# An antibody Fv against a Spirosoma DUF2158 domain-containing protein

Target, the DUF2158 domain-containing protein from Spirosoma: METAQTQFQPGDHVTVLDGGPPMIVKSTKEGGRIVTCAPIQEEHGGEQDYDATKLTKLDSQQGDQK

Starting Fv, with heavy (HC) and light (LC) chains each numbered sequentially: VH: EVQLQESGPSLVKPSQTLSLTCSVTGVSITLHLWNWIRKFPGNKFEYMGYIVNPENIHYNPSLKSRISFTRDTSKNQFYLKLNSVTTEDTATYYCAINWGSIWGAGTTVTVSS VL: DVVMTQSPVSLPVSLGDQASISCRSSQSLTDSFGRTYLHWFLQKPGQSPKLLIYKASNRYSGVPDRFSGSGSGTDFTFKISRVEAEDLGVYFCFQAENYPKTFGGGTKLEIK

Computed backbone of the complex, before any changes:
């Protein structure tokens, strides 16, 4: 069974698919199902946990060359 | 600081394809989620969908057969194409960042013969 | 689609009044961590929408504290404690929990 834990790593830039500002992954829990993120802009709060299925990675600048 | 601006034709004939551009300044389009939204006459909004990157795009099911999004990271722009338009596609079209924290000014498109 | 029902459609006020706008969703807008994806926007005449409240109760940066939001599940309220002339326009609720994302029909805040 594939799991979401391999989808996110600390330092990844992510956003919430249903809306929200960009964030950075701080850690993962429960085999990657829960992802702890901090917003890049502090005005949107501190670290919070997210279901991995609600997040997506933002591009690295290299990943968008094609 | 962050600014979005829609551009494209103000008049399109029925059955043609509507093409719009959202030009973004102040932030890289690769760092955010980008929305297209339209407002019909009578103050009714419709969420059209979002693009994050070419592998992560979502379309409103009501439009899925006719709509496509793309982007050009070198120009810092993202695009809307809507095929086979009818007069019911007459609206003001907006682009917006993330959960709508900033919107473009909007561009009014009339579909008429 | 999730139906977002706003009331009233028109809300005439005098400057300085409190204003209260209701938004009800046909489905819960809360995720598994208790976050509610309900946002409030104002569109003034001739302008694009501006975000006021995100995730039901959080004021967006630069939004005056006379604006507030509350609610959970399917019932939400937006309030202005003392209406100012700059607050006039059409207010919309917007849900981003369920796809397609959907808007309320709007509430026009106007001087009586």
């Amino acid at each position: 069974m594939e799991t979401a834990q391999t989808q996110f790593q600390p330092g990844d830039h992510v956003t919430v698919l249903d809306g929200g500002p960009p964030m950075i992954v701080k850690s993962t829990k429960e085999g990657g199902r829960i992802v702890t993120c901090a917003p890049i802009q502090e005005e949107h709060g501190g670290e919070q946990d997210y279901d991995a299925t609600k997040l997506t990675k933002l591009d690295s600048q290299q990943g968008d060359q094609k | 600081e962050v600014q979005l601006q829609e551009s494209g034709p103000s008049l399109v004939k029925p059955s043609q394809t509507l093409s719009l551009t959202c030009s973004v300044t102040g932030v890289s389009i690769t760092l955010h989620l980008w929305n297209w939204i339209r407002k019909f006459p009578g103050n009714k909004f419709e969420y059209m969908g979002y693009i994050v990157n070419p592998e992560n795009i979502h379309y409103n099911p009501s439009l899925k057969s006719r709509i496509s999004f793309t982007r050009d990271t070198s120009k810092n722009q993202f695009y809307l194409k809507l095929n086979s338009v009818t007069t019911e596609d007459t609206a003001t079209y907006y682009c917006a960042i993330n959960w709508g924290s900033i919107w473009g000014a909007g561009t009014t498109v009339t579909v008429s013969s | 689609d999730v139906v977002m029902t706003q009331s009233p459609v028109s809300l005439p006020v005098s400057l300085g009044d409190q204003a209260s706008i209701s938004c009800r969703s046909s489905q819960s807008l809360t995720d598994s961590f208790g976050r509610t994806y309900l946002h409030w926007f104002l569109q003034k005449p001739g302008q694009s929408p501006k975000l006021l409240i995100y995730k039901a109760s959080n004021r967006y940066s630069g939004v005056p504290d006379r604006f507030s939001g509350s609610g959970s599940g399917t019932d939400f309220t937006f309030k202005i404690s003392r209406v100012e002339a700059e607050d006039l326009g059409v207010y919309f609720c917007f849900q981003a929990e369920n796809y397609p994302k959907t808007f309320g029909g709007g509430t026009k805040l106007e001087i009586k």

All structures here are computed rather than measured, and every effect on binding is a model's judgment of a predicted interface.

## The light-chain face

The first mutant carries LC F33Y, in CDR-L1, where the phenylalanine lies against the target's Y50 and D51. Predicted affinity is essentially unchanged, and the starting design remains the running best. The tyrosine rests on target D49 and Y50, while HC W99 gains a main-chain hydrogen bond with target G19. Either ring seems to serve, and the added hydroxyl brings no evident benefit.

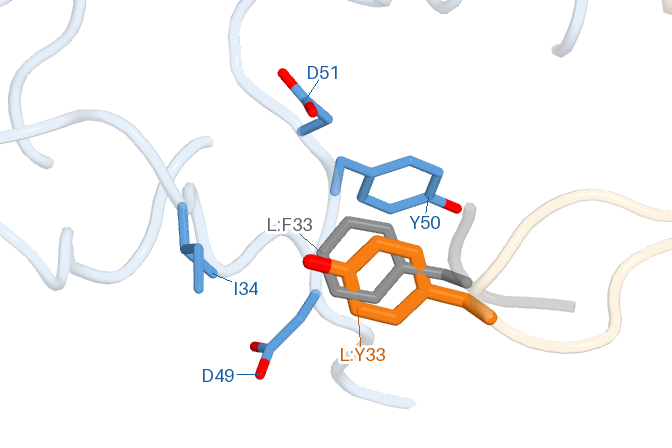
LC F33Y beside target I34, D49, Y50 and D51, with the old side chain gray, the new one orange and the target's residues blue. Dashes in these pictures mark polar contacts in a single prediction; the text follows the consensus of the predictions, so the two can differ.

LC A96R replaces a CDR-L3 alanine that only grazes the target's D18. The mutant ranks lower and cannot be placed on the target with confidence. An arginine beside an aspartate might promise a salt bridge, but there may be too little room for so long a side chain.

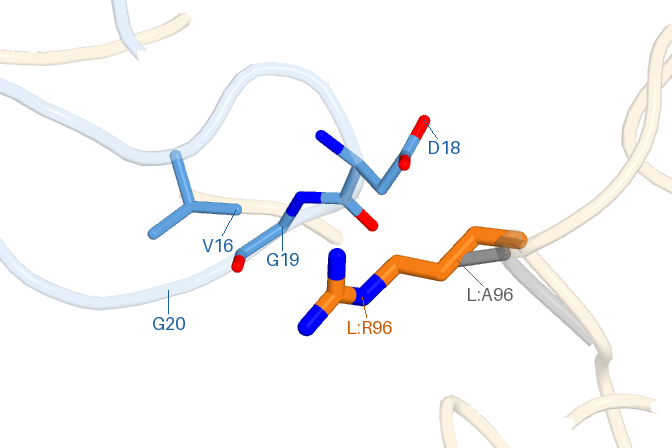
LC A96R laid onto the earlier design's pose, near target V16, D18, G19 and G20.

In CDR-L2, LC S61G removes a side chain in faint contact with target E43. The substitution is predicted to be harmless but no help. The glycine makes no lasting contact, and the pose shifts, bringing LC Y37 and A96 against target D18. The serine appears to contribute little.

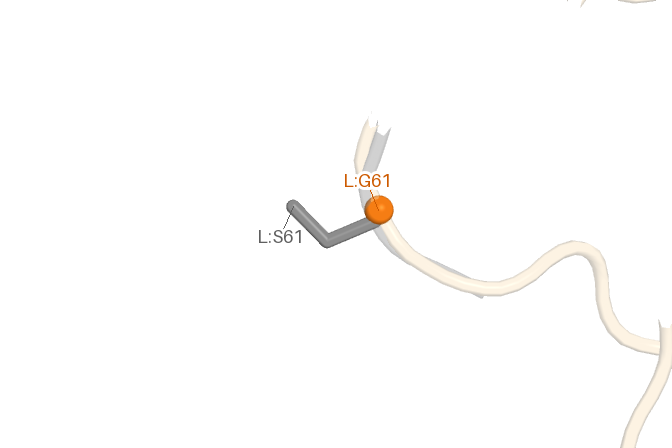
LC S61G, with the old binder laid onto the new pose and no target residue close enough to draw.

LC Y37F takes the hydroxyl from a CDR-L1 tyrosine that brushes target V16 and G19. The predicted effect is negative, and no reliable pose emerges. Such light contacts do not explain the loss, though the hydroxyl may suit the polar surroundings of the nearby target loop.

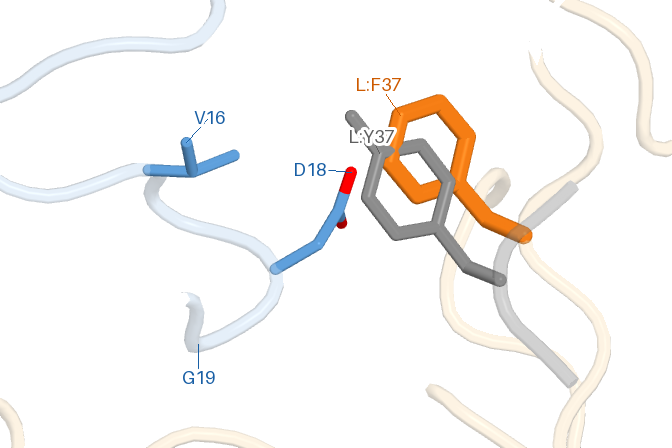
LC Y37F with target V16, D18 and G19.

## CDR-H2, CDR-L3 and the light-chain framework

HC V52, in CDR-H2, sits against the target's T56, and HC V52W puts a large indole in its place. Predicted affinity decreases. The mutant's placement is uncertain, but a plausible reading is that tryptophan crowds a spot that fits the compact valine.

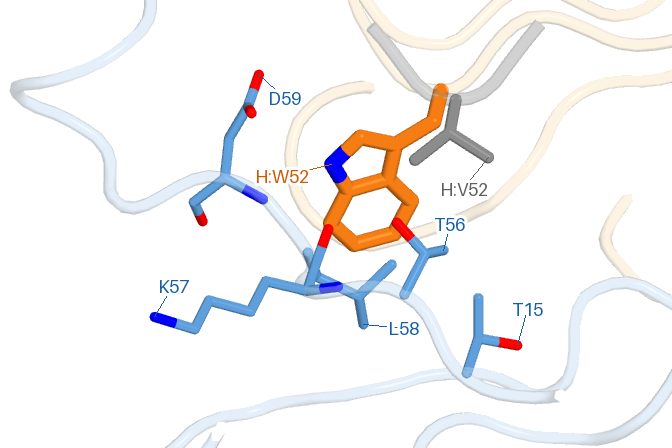
HC V52W laid onto the earlier design's pose, near target T15, T56, K57, L58 and D59.

LC A96K returns to the alanine at the edge of target D18, this time with lysine. This mutant ranks lower and has no dependable pose. Both long, positive side chains fare badly here, which suggests limited space, although size and charge are not tested separately.

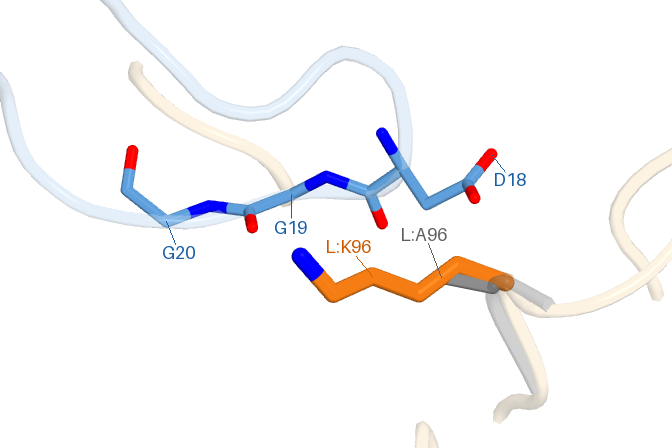
LC A96K laid onto the earlier design's pose, near target D18, G19 and G20.

The framework substitution LC Y54W enlarges a ring that leans on target H44. The mutant ranks level with the running best, still the starting design. The tryptophan holds no consistent contact, and in a shifted pose HC W99, LC Y37 and LC A96 all meet target D18. The H44 contact looks dispensable, or else these gains offset its loss.

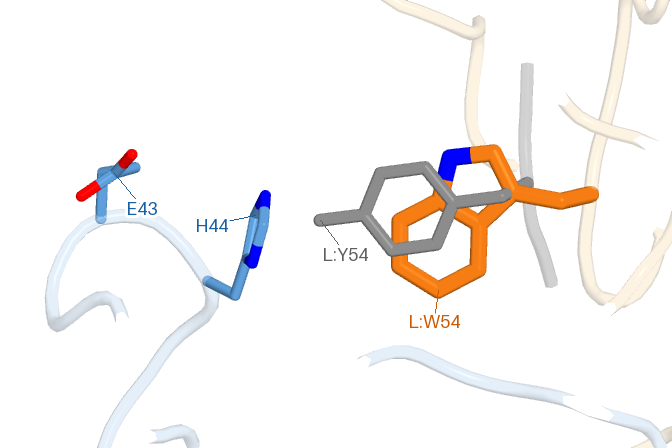
LC Y54W with target E43 and H44.

## The heavy chain around target T56 and L17

HC N56R lengthens a CDR-H2 residue that hydrogen-bonds to the target's T56 and gives it a positive charge. Predicted affinity increases, and this mutant becomes the running best. Arginine keeps the bond to T56 while the pose shifts: HC N98 settles against target G19, HC W99 forms a main-chain hydrogen bond with G19, and LC Y37 meets target D18.

The longer, flexible donor may let the Fv seat better on that loop. Similar contacts appear in mutants with no predicted gain, however, so they are at most part of the explanation.

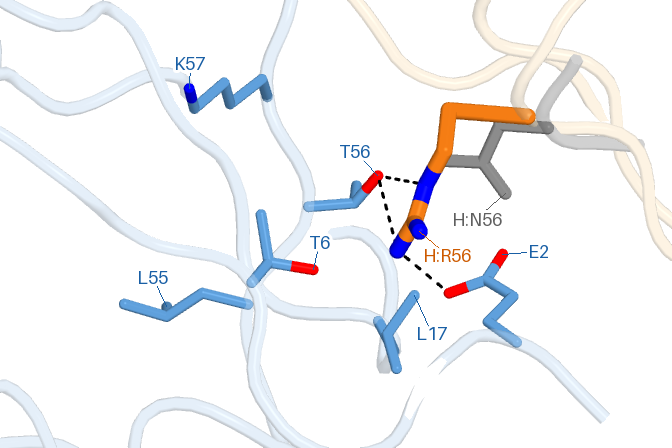
HC N56R with target E2, T6, L17, L55, T56 and K57.

HC R56L exchanges that arginine, with its hydrogen bond to target T56, for leucine. The substitution is predicted to be harmful, and the model finds no convincing pose. Asparagine and arginine can both donate a hydrogen bond and leucine's side chain cannot, so the position probably needs a polar group.

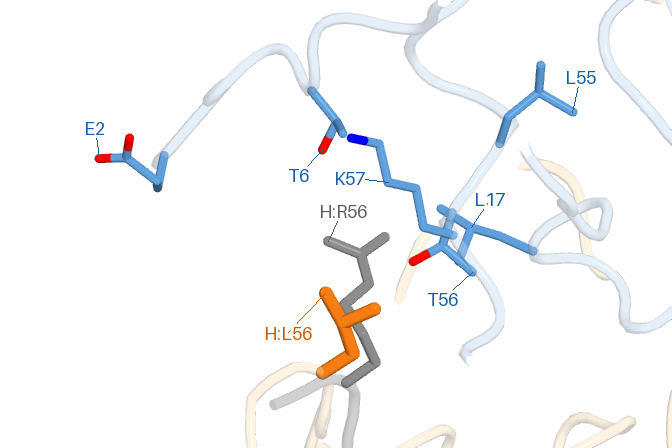
HC R56L with target E2, T6, L17, L55, T56 and K57.

In the running best, HC L33 of CDR-H1 lies across target T15, L17 and G19. HC L33F makes it aromatic. The predicted effect is neutral, so leucine stays. The ring keeps L17 and G19 but gives up T15. Nearby, HC N53 gains a hydrogen bond to the target's K57 backbone, and HC V52 trades target L58 for T56. Either hydrophobic side chain seems able to cover L17.

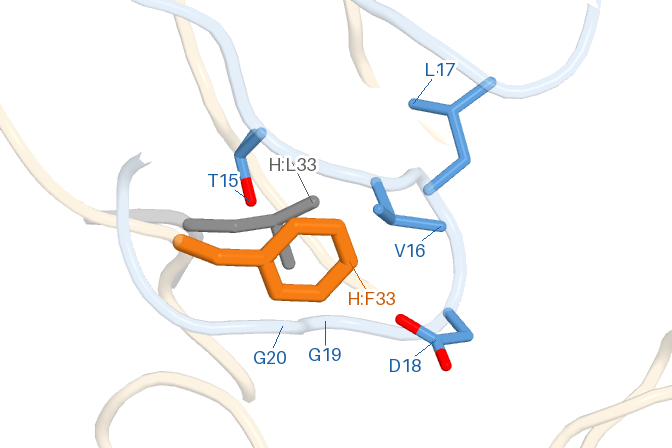
HC L33F with target T15, L17, G19 and their neighbors.

## CDR-L3 and the backbone of target L17 and D18

LC K101 hydrogen-bonds to the backbone of the target's L17 and D18, and LC K101S shortens it to serine. Predicted affinity decreases sharply, leaving no trustworthy pose. Lysine's charged tip is well suited to backbone carbonyl oxygens, and serine is probably far too short to reach them.

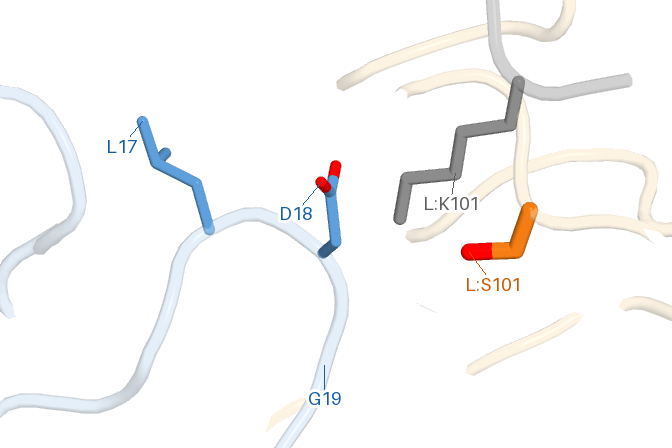
LC K101S with target L17, D18 and G19.

LC K101N offers the same stretch of backbone an amide in place of the lysine. The mutant ranks lower than the running best, though by less than the serine mutant, and its pose is also unresolved. Polarity alone seems insufficient: the site likely calls for lysine's reach, its charge, or both.

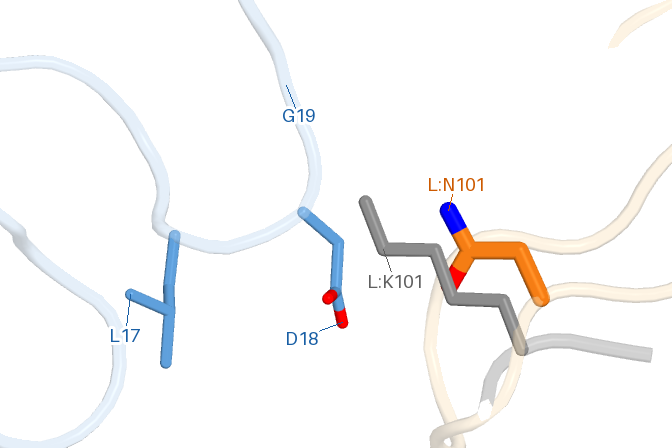
LC K101N with target L17, D18 and G19.

## Contacts near target D59 and Y50

HC N53T alters a CDR-H2 asparagine that hydrogen-bonds to target D59. The ranking hardly moves, and the substitution is not kept. Threonine only skims target K57 and D59, so the lost bond appears to matter little. One possibility is that other contacts are enough to hold D59.

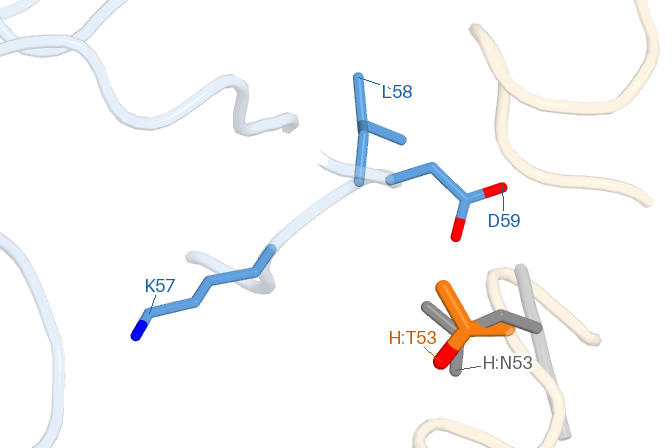
HC N53T with target K57, L58 and D59.

LC R35, in CDR-L1, hydrogen-bonds to the backbone of target D49 and lies against Y50. The substitution LC R35F is predicted to be harmless, with no gain, and arginine is retained. Phenylalanine loses the hydrogen bond but rests on target Q48 and Y50. Covering this strand may matter more than the particular polar contact.

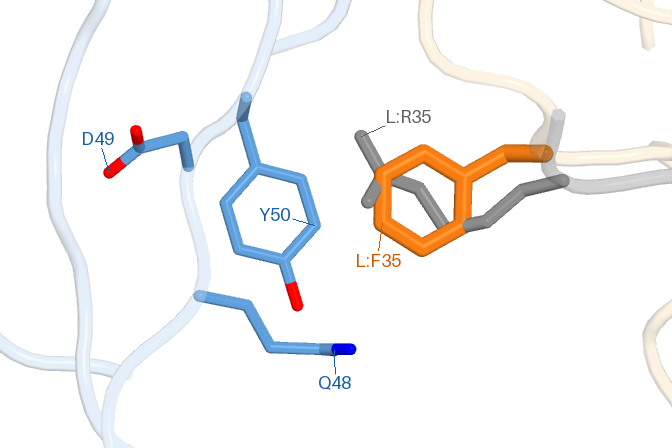
LC R35F with target Q48, D49 and Y50.

HC L31I moves the branch point of a CDR-H1 side chain that lightly touches target P22, L58 and Q61. Predicted affinity holds steady, and the running best still carries HC N56R alone. Isoleucine retains just a glancing contact with L58, consistent with a peripheral position.

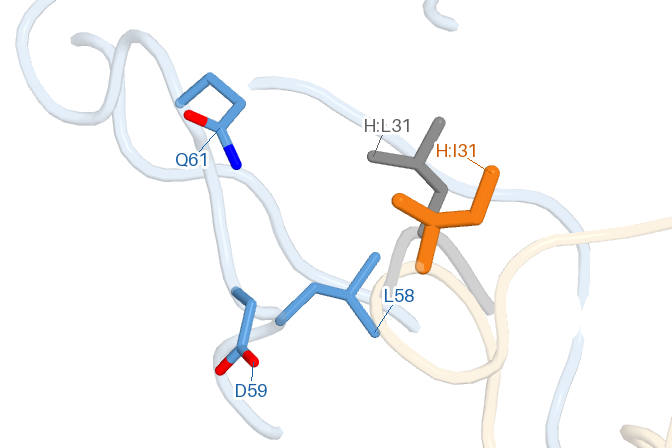
HC L31I with target L58, D59 and Q61.

## CDR-H1 and CDR-H3 along the target's glycine-proline loop

HC H32Y replaces a CDR-H1 histidine that rests on target P22. The mutant ranks higher and takes over as the running best. Tyrosine stays on P22, while the hydrogen bonds around it reorganize. HC N53 reaches the backbone of target K57, HC N98 reaches that of G20, and the main-chain bond from HC W99 moves from G19 to D18. HC L33 loses target T15 and G19.

Aromatic rings stack well on proline, and the larger ring may do so better while adjusting how the neighboring loops meet the target's backbone.

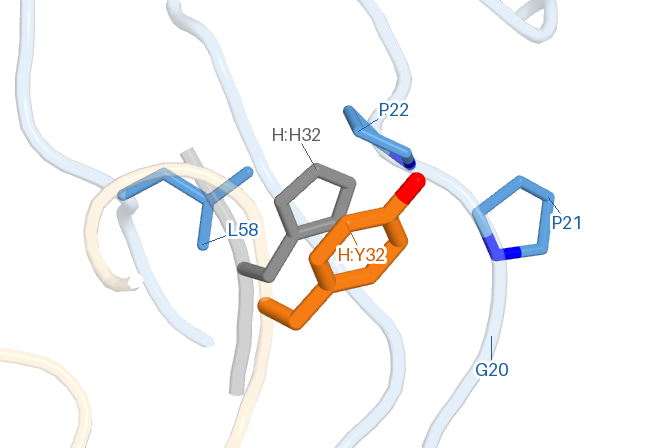
HC H32Y with target G20, P21, P22 and L58.

HC W99Y reduces the size of a CDR-H3 residue that covers target D18, G19 and G20 and shares a main-chain hydrogen bond with D18. The predicted effect is positive, and the substitution joins the running best. Tyrosine preserves the hydrogen bond and the packing on D18 and G19, but no longer covers G20. The contacts alone do not account for the gain. A smaller ring may simply fit this loop more comfortably.

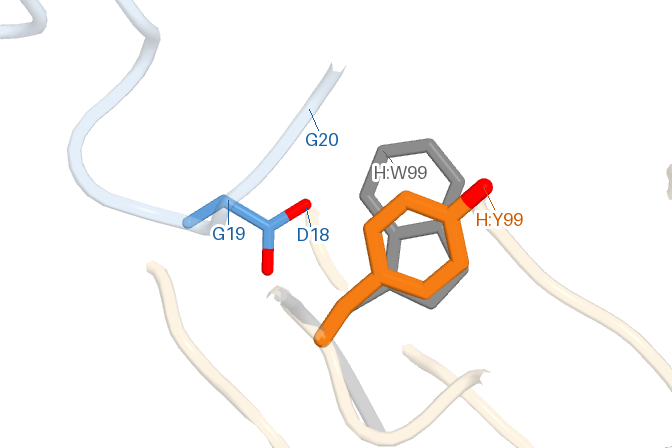
HC W99Y with target D18, G19 and G20.

## The assembled interface

The best design overall combines HC N56R, H32Y and W99Y with the original light chain. It ranks far higher than the start, and its predicted interface is moderately confident.

Final Fv: VH: EVQLQESGPSLVKPSQTLSLTCSVTGVSITLYLWNWIRKFPGNKFEYMGYIVNPERIHYNPSLKSRISFTRDTSKNQFYLKLNSVTTEDTATYYCAINYGSIWGAGTTVTVSS VL: DVVMTQSPVSLPVSLGDQASISCRSSQSLTDSFGRTYLHWFLQKPGQSPKLLIYKASNRYSGVPDRFSGSGSGTDFTFKISRVEAEDLGVYFCFQAENYPKTFGGGTKLEIK

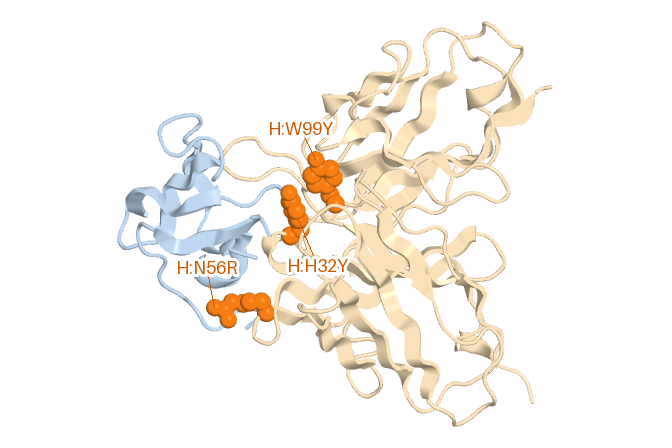
The whole final complex, with the target pale blue, the binder pale orange and the side chains that differ from the start as orange spheres.

## What this target asks of a binder

The predictions favor a binder centered on the target loop from L17 to P22. Its exposed backbone takes hydrogen bonds from LC K101, HC N98 and the main chain of HC Y99. Target D18 is surrounded by LC Y37, LC A96 and a hydrogen-bonding LC H39. Lysine is preferred at LC 101, tyrosine at HC 32, HC 99 and LC 37, and the small alanine at LC 96. Leucine or phenylalanine at HC 33 can cover target L17.

Along the target's T56 to D59, the models favor a compact residue at HC 52 and a long polar one at HC 56. The exact partner of HC R56 is less certain: in the final model it bonds to target Q5 instead of T56 and lies near the like-charged K57. Salt bridges from HC R71 to target D59 and from LC E97 to target K54 are also modelled, but no mutant tests them.

The target strand around Y50 accepts either ring tried at LC 33, and arginine or phenylalanine at LC 35. HC 31, HC 53, LC 54 and LC 61 also tolerate the substitutions tried. The predictions argue against shortening LC K101, removing the hydroxyl of LC Y37, placing leucine at HC 56 or tryptophan at HC 52, and reaching for target D18 with a long positive side chain at LC 96.